# Reviewing a minibinder against an asparagus PRORP repeat region

The target is the pentacotripeptide-repeat region of a PRORP domain-containing protein from Asparagus officinalis. The site lies mainly on its N-terminal helices and their connecting loops, where hydrophobic side chains are bordered by charged ones.

Target sequence: MIDEMRKRKIKPNSTTFTNAISGFYREQKLEDVDKVLVLMKEYGLNPGSNSVYNVRIEGLCKLKRTREAKDLYREMLLKGMKPNWVTYNHLIVGFCKEGMLEEAKRVYEEMGKKRVVPGEGGCYFSLIHYLCQGGDFEAALGVFKDAMRKNWMPGFKTMKMLVNGLVKIGKVEEGKEIVEKIKEKFPTKAEMWKEVEESFPKQ

Starting minibinder, 79 residues: MLTLEEKKDIVRQAVTAVYWEFIKDLDSNPDPDETDAAIEARLLRPLEPVFQMALALGFSPEEAKEVMEARLEKLEALQ

The predicted pose of the binder on its target:
Amino acid sequence: MIDEMRKRKIKPNSTTFTNAISGFYREQKLEDVDKVLVLMKEYGLNPGSNSVYNVRIEGLCKLKRTREAKDLYREMLLKGMKPNWVTYNHLIVGFCKEGMLEEAKRVYEEMGKKRVVPGEGGCYFSLIHYLCQGGDFEAALGVFKDAMRKNWMPGFKTMKMLVNGLVKIGKVEEGKEIVEKIKEKFPTKAEMWKEVEESFPKQ
Amino acid sequence: MLTLEEKKDIVRQAVTAVYWEFIKDLDSNPDPDETDAAIEARLLRPLEPVFQMALALGFSPEEAKEVMEARLEKLEALQ
């Protein structure tokens, strides 16, 4: 295995160093992260790039230290950098997993204000899921509508949580409208919703 | 100035990250027709820059091989 590597003469790149950084975050060895950042600079690499910041932000979020990850995000802004959708996704999911739903919503709103275009629906689906778990079905409905405008449909389990949650708080008509919009946009999936529709309160 | 153990730890963490991405990739993109040699190549390719980093840190090829293989053996045992 290693002997074959010697024949290829591939030189280290930013990914090599960010792999080490990710590992040190996992083990909570933050002083070793700083040493790797210095080493990157010595090898002519940019430890201040968006990709390095995103690895550091992700590492802190996985440790449930999302407030400190947000400090790195603010540092990016002070340096005139433009955080991307990966940055916002890590922060939103991190705050959600820590039960800090108001902070997650604020980051989501800032992403929208800065017109950051997500590459996928992951942060939408995560935010809908955790808002539903926290009982904030009104906010979850708003995020769902944003996702539907982009033709991104959350998984059936998440959508069932939202519809059932709206029914629980007395917003049965909103739940029905969601189901009808989903069936209209995705008619090949209409059969999946019959059981949910049968569970609606009878008028 | 990095100590010997700090240099080994940097190499170990890079190996660990590569290994778990490899496992994640195997789980997400299964190919039942893929040979063992092709599967091994999916791991070896991203380890090549790690080996070069170890050499740049001052390890001999034999020392770099020992550190990386010892880490891989520990990670494989966790599977």

All structures and binding outcomes here are predicted by computation, and none has been measured.

At the start, binder helix 1 lies against target Asn19, Ala20, Gly23, Phe24 and Val36, and binder Glu6 forms a salt bridge with target Lys35. Helix 2 runs from target Met1 and Met5 across the loop around Ile10 to Phe17, Leu39 and Tyr43. Helix 3 meets target Ile2, Asp3 and Arg6. Each design modifies the best one so far, called the working design, and is compared with it. All substitutions are in the binder.

## Leu2Ile

Leu2Ile leaves predicted affinity about the same. In the binder's N-terminal loop, leucine touches target Lys35, whereas isoleucine touches target Leu39. This looks like an even trade of nonpolar contact, and the starting sequence remains the working design.

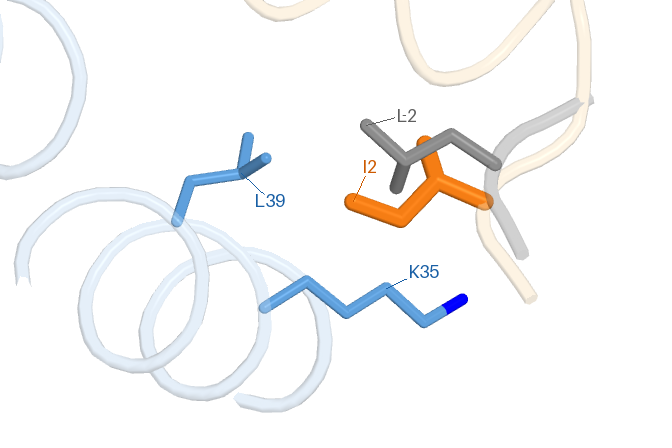
Leu2Ile beside target Lys35 and Leu39, with the old side chain gray, the new one orange and target residues blue. Here and below, any dashes link polar atoms that lie close in one sampled model; a bond that most other predictions lack is treated as absent in the text.

## Leu57Phe

With Leu57Phe, predicted affinity increases. Leucine at this helix 2 position reaches only target Leu39, while phenylalanine also meets target Phe17 and Tyr43. The larger ring probably fills this partly aromatic patch more fully. Binder Leu2 also gains contact with target Leu39, and Phe57 is carried forward.

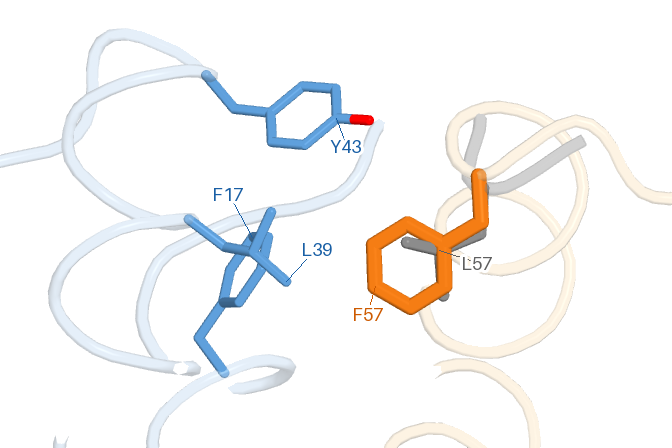
Leu57Phe with target Phe17, Leu39 and Tyr43.

## Ile10Leu

Ile10Leu decreases predicted affinity sharply. Binder Ile10, on helix 1, rests against target Phe24 and Val36, and the leucine variant cannot be placed reliably on the target. Since the two side chains are equal in size, the position of the branch may be what matters. Isoleucine stays.

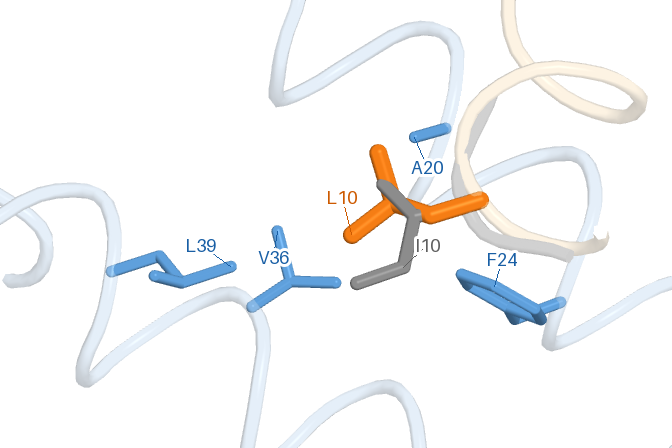
Binder Ile10Leu with target Ala20, Phe24, Val36 and Leu39.

## Gln13Tyr/Ala14Trp/Pro49Ile

Gln13Tyr/Ala14Trp/Pro49Ile brings a large decrease in predicted affinity. In the working design, binder Gln13 lies over target Ala20, Gly23 and Phe24 and hydrogen bonds to Glu27. Binder Ala14 touches target Ala20, and binder Pro49 touches target Ile10.

The variant has no dependable bound arrangement. Aromatic rings could crowd the close approach of helix 1, but this design cannot separate the three effects, and none of its substitutions is kept.

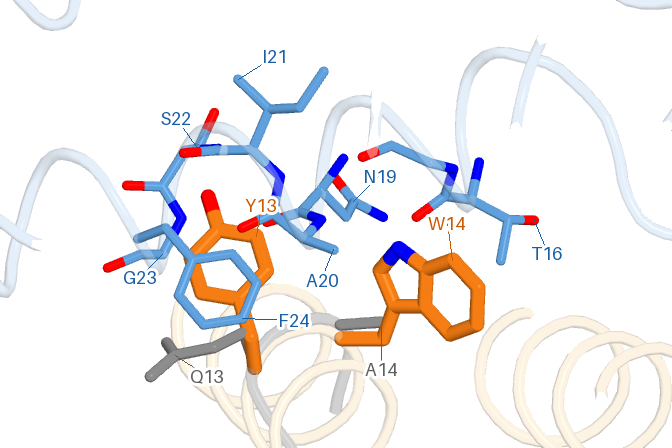
Gln13Tyr and Ala14Trp laid onto the earlier design's pose, near target Thr16, Asn19, Ala20, Gly23 and Phe24.

## Pro49Val

Predicted affinity decreases steeply with Pro49Val alone. The proline in helix 2 sits against target Ile10, and with valine the binder's placement becomes uncertain. Valine is also nonpolar, so proline's compact ring or its effect on the backbone may be what suits this spot. The working design retains Pro49.

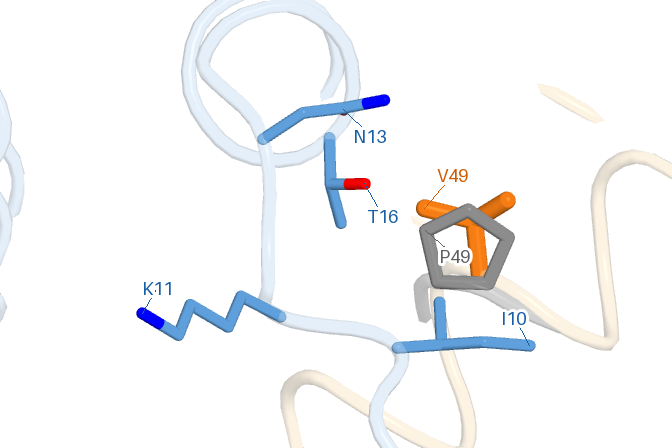
Pro49Val with target Ile10, Lys11, Asn13 and Thr16.

## Glu48Asp

Glu48Asp makes no appreciable difference to predicted affinity. In the working design, this helix 2 glutamate contacts only target Ile10. The shorter aspartate also touches target Met5 and forms a salt bridge with Arg8, as glutamate does in the starting complex. The added contacts do not explain the flat result, and Glu48 stays.

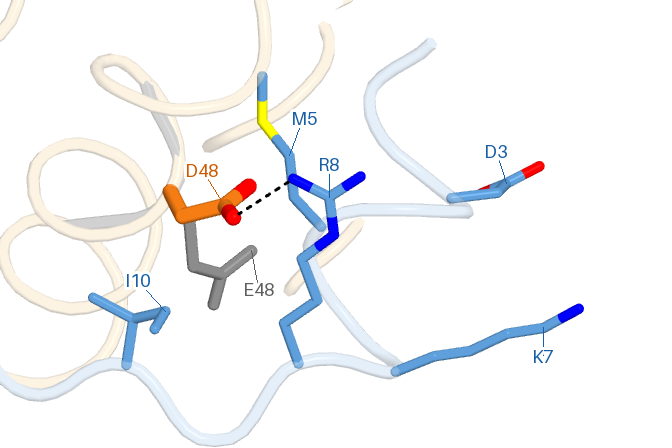
Glu48Asp with target Asp3, Met5, Lys7, Arg8 and Ile10.

## Met53Ile

Met53Ile causes a large decrease in predicted affinity. Methionine extends from helix 2 to target Pro12, Thr16 and Phe17, while isoleucine yields no trustworthy complex. A long, flexible chain can probably settle between the target's loop and helix in a way that a shorter, branched one cannot. Met53 is retained.

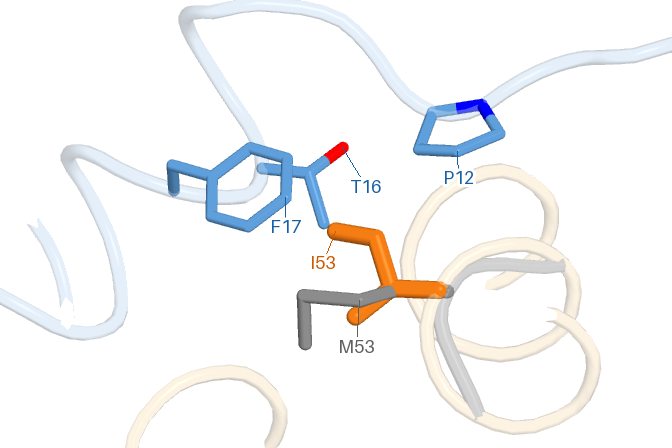
Met53Ile laid onto the earlier design's pose, with target Pro12, Thr16 and Phe17.

## Leu2Tyr/Gln52Met/Ala56Phe

For Leu2Tyr/Gln52Met/Ala56Phe, predicted affinity decreases greatly. Beforehand, binder Leu2 touches target Lys35 and Leu39, and binder Gln52 touches target Ile10 and Lys11. Binder Ala56 sits against target Tyr43 and hydrogen bonds to it through its own backbone.

The new complex is too uncertain for its contacts to be read. Phenylalanine may be too bulky beside target Tyr43, but either of the other substitutions could be responsible. All three are dropped.

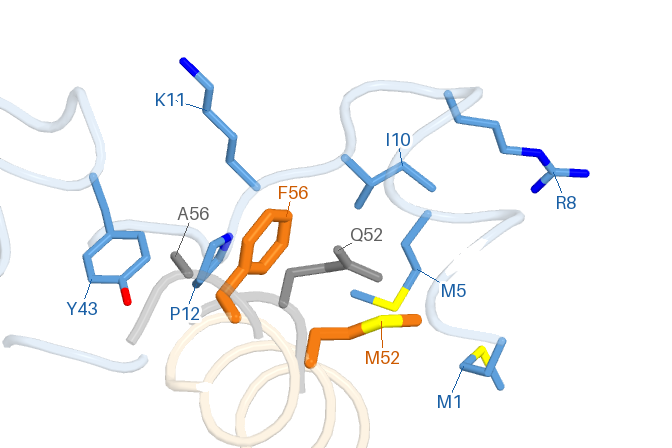
Gln52Met and Ala56Phe with target residues including Ile10, Lys11, Pro12 and Tyr43.

## Ala14Leu

Ala14Leu strongly decreases predicted affinity. The alanine methyl on helix 1 meets target Ala20, and the leucine variant finds no well-defined position on the target. Facing alanines let helices approach closely, so leucine probably lacks room, a reading that also fits the earlier design containing Trp14. Ala14 stays.

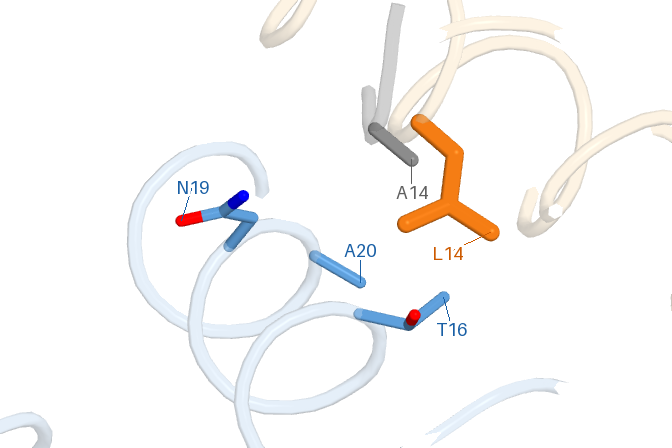
Ala14Leu with target Thr16, Asn19 and Ala20.

## Met1Ser/Asp9Glu/Phe51Tyr

Met1Ser/Asp9Glu/Phe51Tyr increases predicted affinity. Binder residue 1 has no persistent target contact in either form. On helix 1, Glu9 keeps the aspartate's contact with target Phe24, and its longer chain forms a salt bridge with target Lys29, although it also nears the like-charged Glu27. On helix 2, Phe51 has no stable contact in the working design, whereas Tyr51 lies against target Met5 and Arg6.

Elsewhere, binder Lys65 gains contact with target Asp3 and binder Gln52 leaves target Lys11. Target Tyr43 loses its hydrogen bond to binder Ala56 and its contact with Phe57. The salt bridge and the tyrosine are both plausible sources of the gain, but neither is isolated. All three substitutions enter the working design.

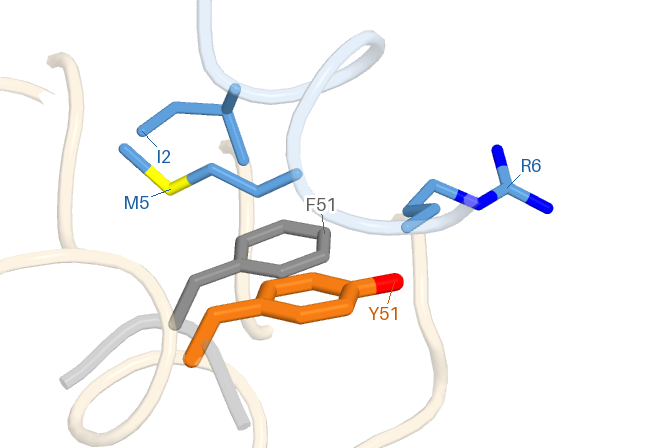
Phe51Tyr with target Ile2, Met5 and Arg6.

## Met68Glu

Predicted affinity decreases with Met68Glu. Methionine on helix 3 touches target Ile2, while glutamate makes no lasting contact. Binder Glu40 and Leu44 also lose target Met1, and binder Tyr51 loses target Met5. A carboxylate seems poorly suited to this hydrophobic end of the target, and Met68 is kept.

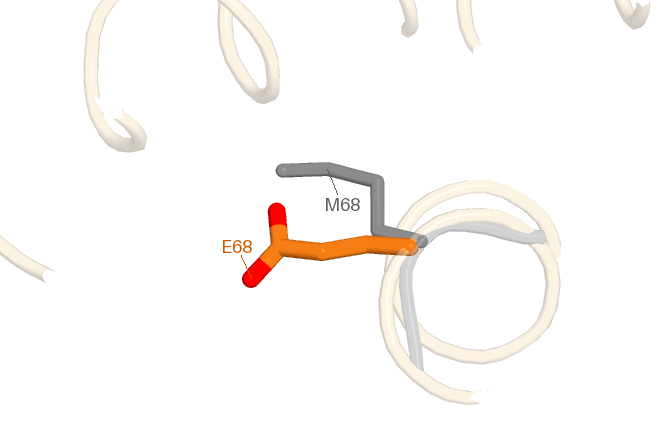
Met68Glu with the old binder laid onto the new pose, where no target residue is close enough to be drawn.

## Gln13His

Gln13His produces a steep decrease in predicted affinity. Glutamine spans target Ala20, Gly23 and Phe24 and hydrogen bonds to Glu27, but with histidine no convincing binding mode emerges. Histidine can also form hydrogen bonds, so the difficulty may be the shape and reach of its rigid ring. Gln13 remains.

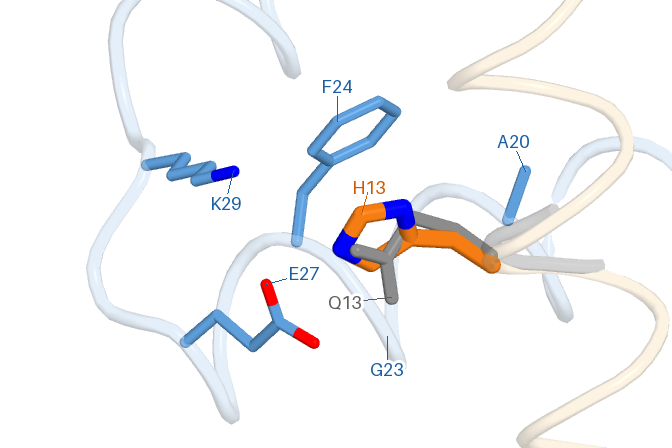
Gln13His with target Ala20, Gly23, Phe24, Glu27 and Lys29.

## Ala17Gly

With Ala17Gly, predicted affinity increases greatly. Alanine on helix 1 rests against target Asn19, whereas glycine only grazes Asn19 and Gly23. The gains appear nearby, where binder Thr16 meets target Gly23, binder Gln13 lies against target Glu27, and binder Ile10 shifts from target Val36 to Leu39. Binder Glu40 and Leu44 lose their hold on target Met1.

Glycine usually costs helix stability, but removing the methyl may let helix 1 seat more closely against the target. Gly17 joins the working design.

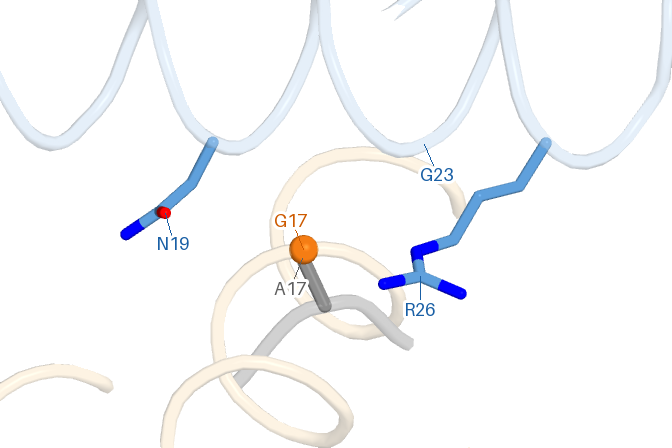
Ala17Gly with target Asn19, Gly23 and Arg26.

## Gln52Thr

Predicted affinity holds roughly steady with Gln52Thr. Glutamine on helix 2 touches target Lys9 and Ile10, while threonine touches Ile10 and Pro12 and hydrogen bonds to the backbone of that isoleucine. Binder Glu48 and Glu62 gain salt bridges with target Arg8 and Arg6, respectively, and binder Leu44 regains target Met1.

However, binder Leu2 loses target Leu39 and binder Met53 loses target Thr16. The gains and losses may cancel, and Gln52 stays.

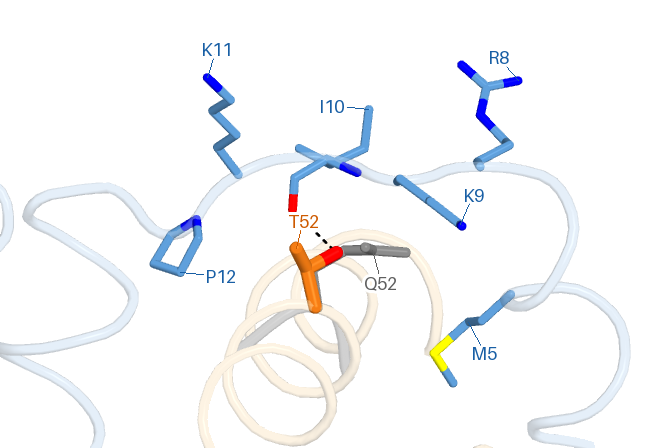
Gln52Thr with target Met5, Arg8, Lys9, Ile10, Lys11 and Pro12.

## Leu44Met

Leu44Met leaves predicted affinity essentially unchanged. Leucine on helix 2 only brushes target Met1 and Met5, and the longer methionine makes fuller contact with both. Target Ile2 meanwhile gains binder Tyr51 and loses binder Leu72. Extra contact at the target's N-terminus appears to add little, so the substitution is not adopted.

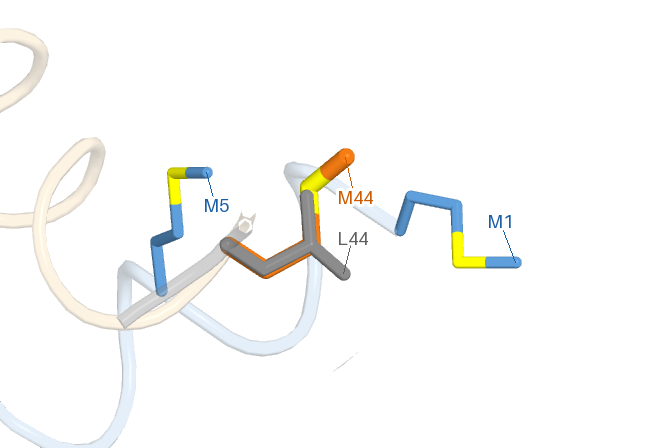
Leu44Met with target Met1 and Met5.

## Gln13Trp/Pro49His/Tyr51Trp

Gln13Trp/Pro49His/Tyr51Trp decreases predicted affinity by a wide margin. Binder Trp13 still covers target Ala20, Gly23 and Phe24, but exchanges Glu27 for Lys29 and Val36. Binder His49 gives up the proline's contact with target Ile10 and only skims Asn13 and Thr16. Binder Trp51 keeps target Met5 and trades Arg6 for Ile2.

Along helix 1, binder Glu9 and Ile10 both lose target Phe24, and the isoleucine moves from target Leu39 back to Val36. Binder Thr16 gains a hydrogen bond to target Glu27. Trp13 may displace its neighbours, but Pro49 is also sensitive to replacement, so the cause remains unresolved. None of the three is kept.

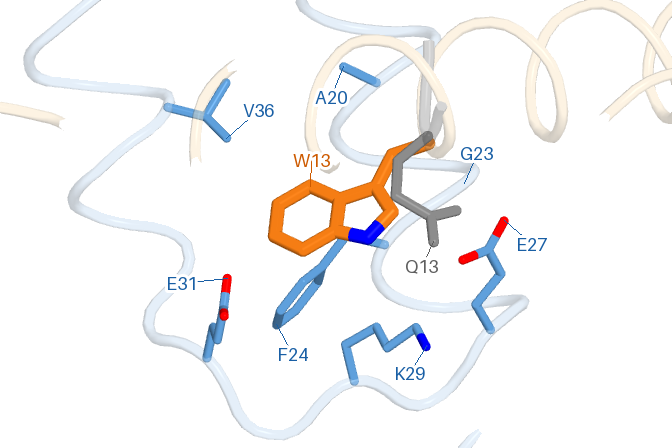
Gln13Trp with target Ala20, Gly23, Phe24, Glu27, Lys29, Glu31 and Val36.

## Met1Ser/Asp9Glu/Ala17Gly/Phe51Tyr/Leu57Phe

The best design overall combines these five substitutions. Its predicted affinity is far higher than that of the starting design, and its interface is modelled with confidence.

Final sequence: SLTLEEKKEIVRQAVTGVYWEFIKDLDSNPDPDETDAAIEARLLRPLEPVYQMALAFGFSPEEAKEVMEARLEKLEALQ

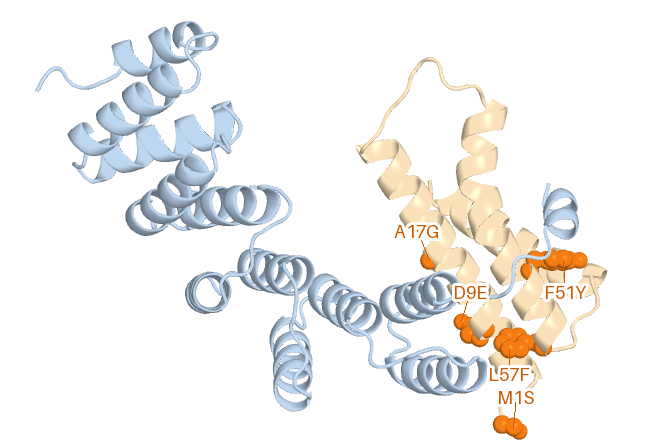
The whole final complex, with the target pale blue, the binder pale orange and side chains that differ from the start as orange spheres.

On binder helix 1, the predictions favor small residues opposite target Asn19, Ala20 and Gly23, with alanine at 14 and glycine at 17. Beside target Phe24, they favor a beta-branched isoleucine at 10 and a flexible glutamine at 13. Binder Glu6 and Glu9 pair with target Lys35 and Lys29, though neither pairing is tested alone.

On helix 2, they favor Pro49 against target Ile10, a flexible Met53 reaching target Pro12, Thr16 and Phe17, and an aromatic Phe57 by target Leu39. Binder Tyr51 fits against target Met5 and Arg6, with support only from a combined design. On helix 3, they favor a nonpolar methionine at 68, near target Ile2 and Met5.

The changes to avoid in the binder are rings at 13, added bulk at 14, replacement of Pro49 and a negative charge at 68, along with the seemingly mild Ile10Leu and Met53Ile. Extra contacts at binder positions 44, 48 and 52 leave predicted affinity about level, which suggests that this target rewards a close fit of shape more than added contacts as such.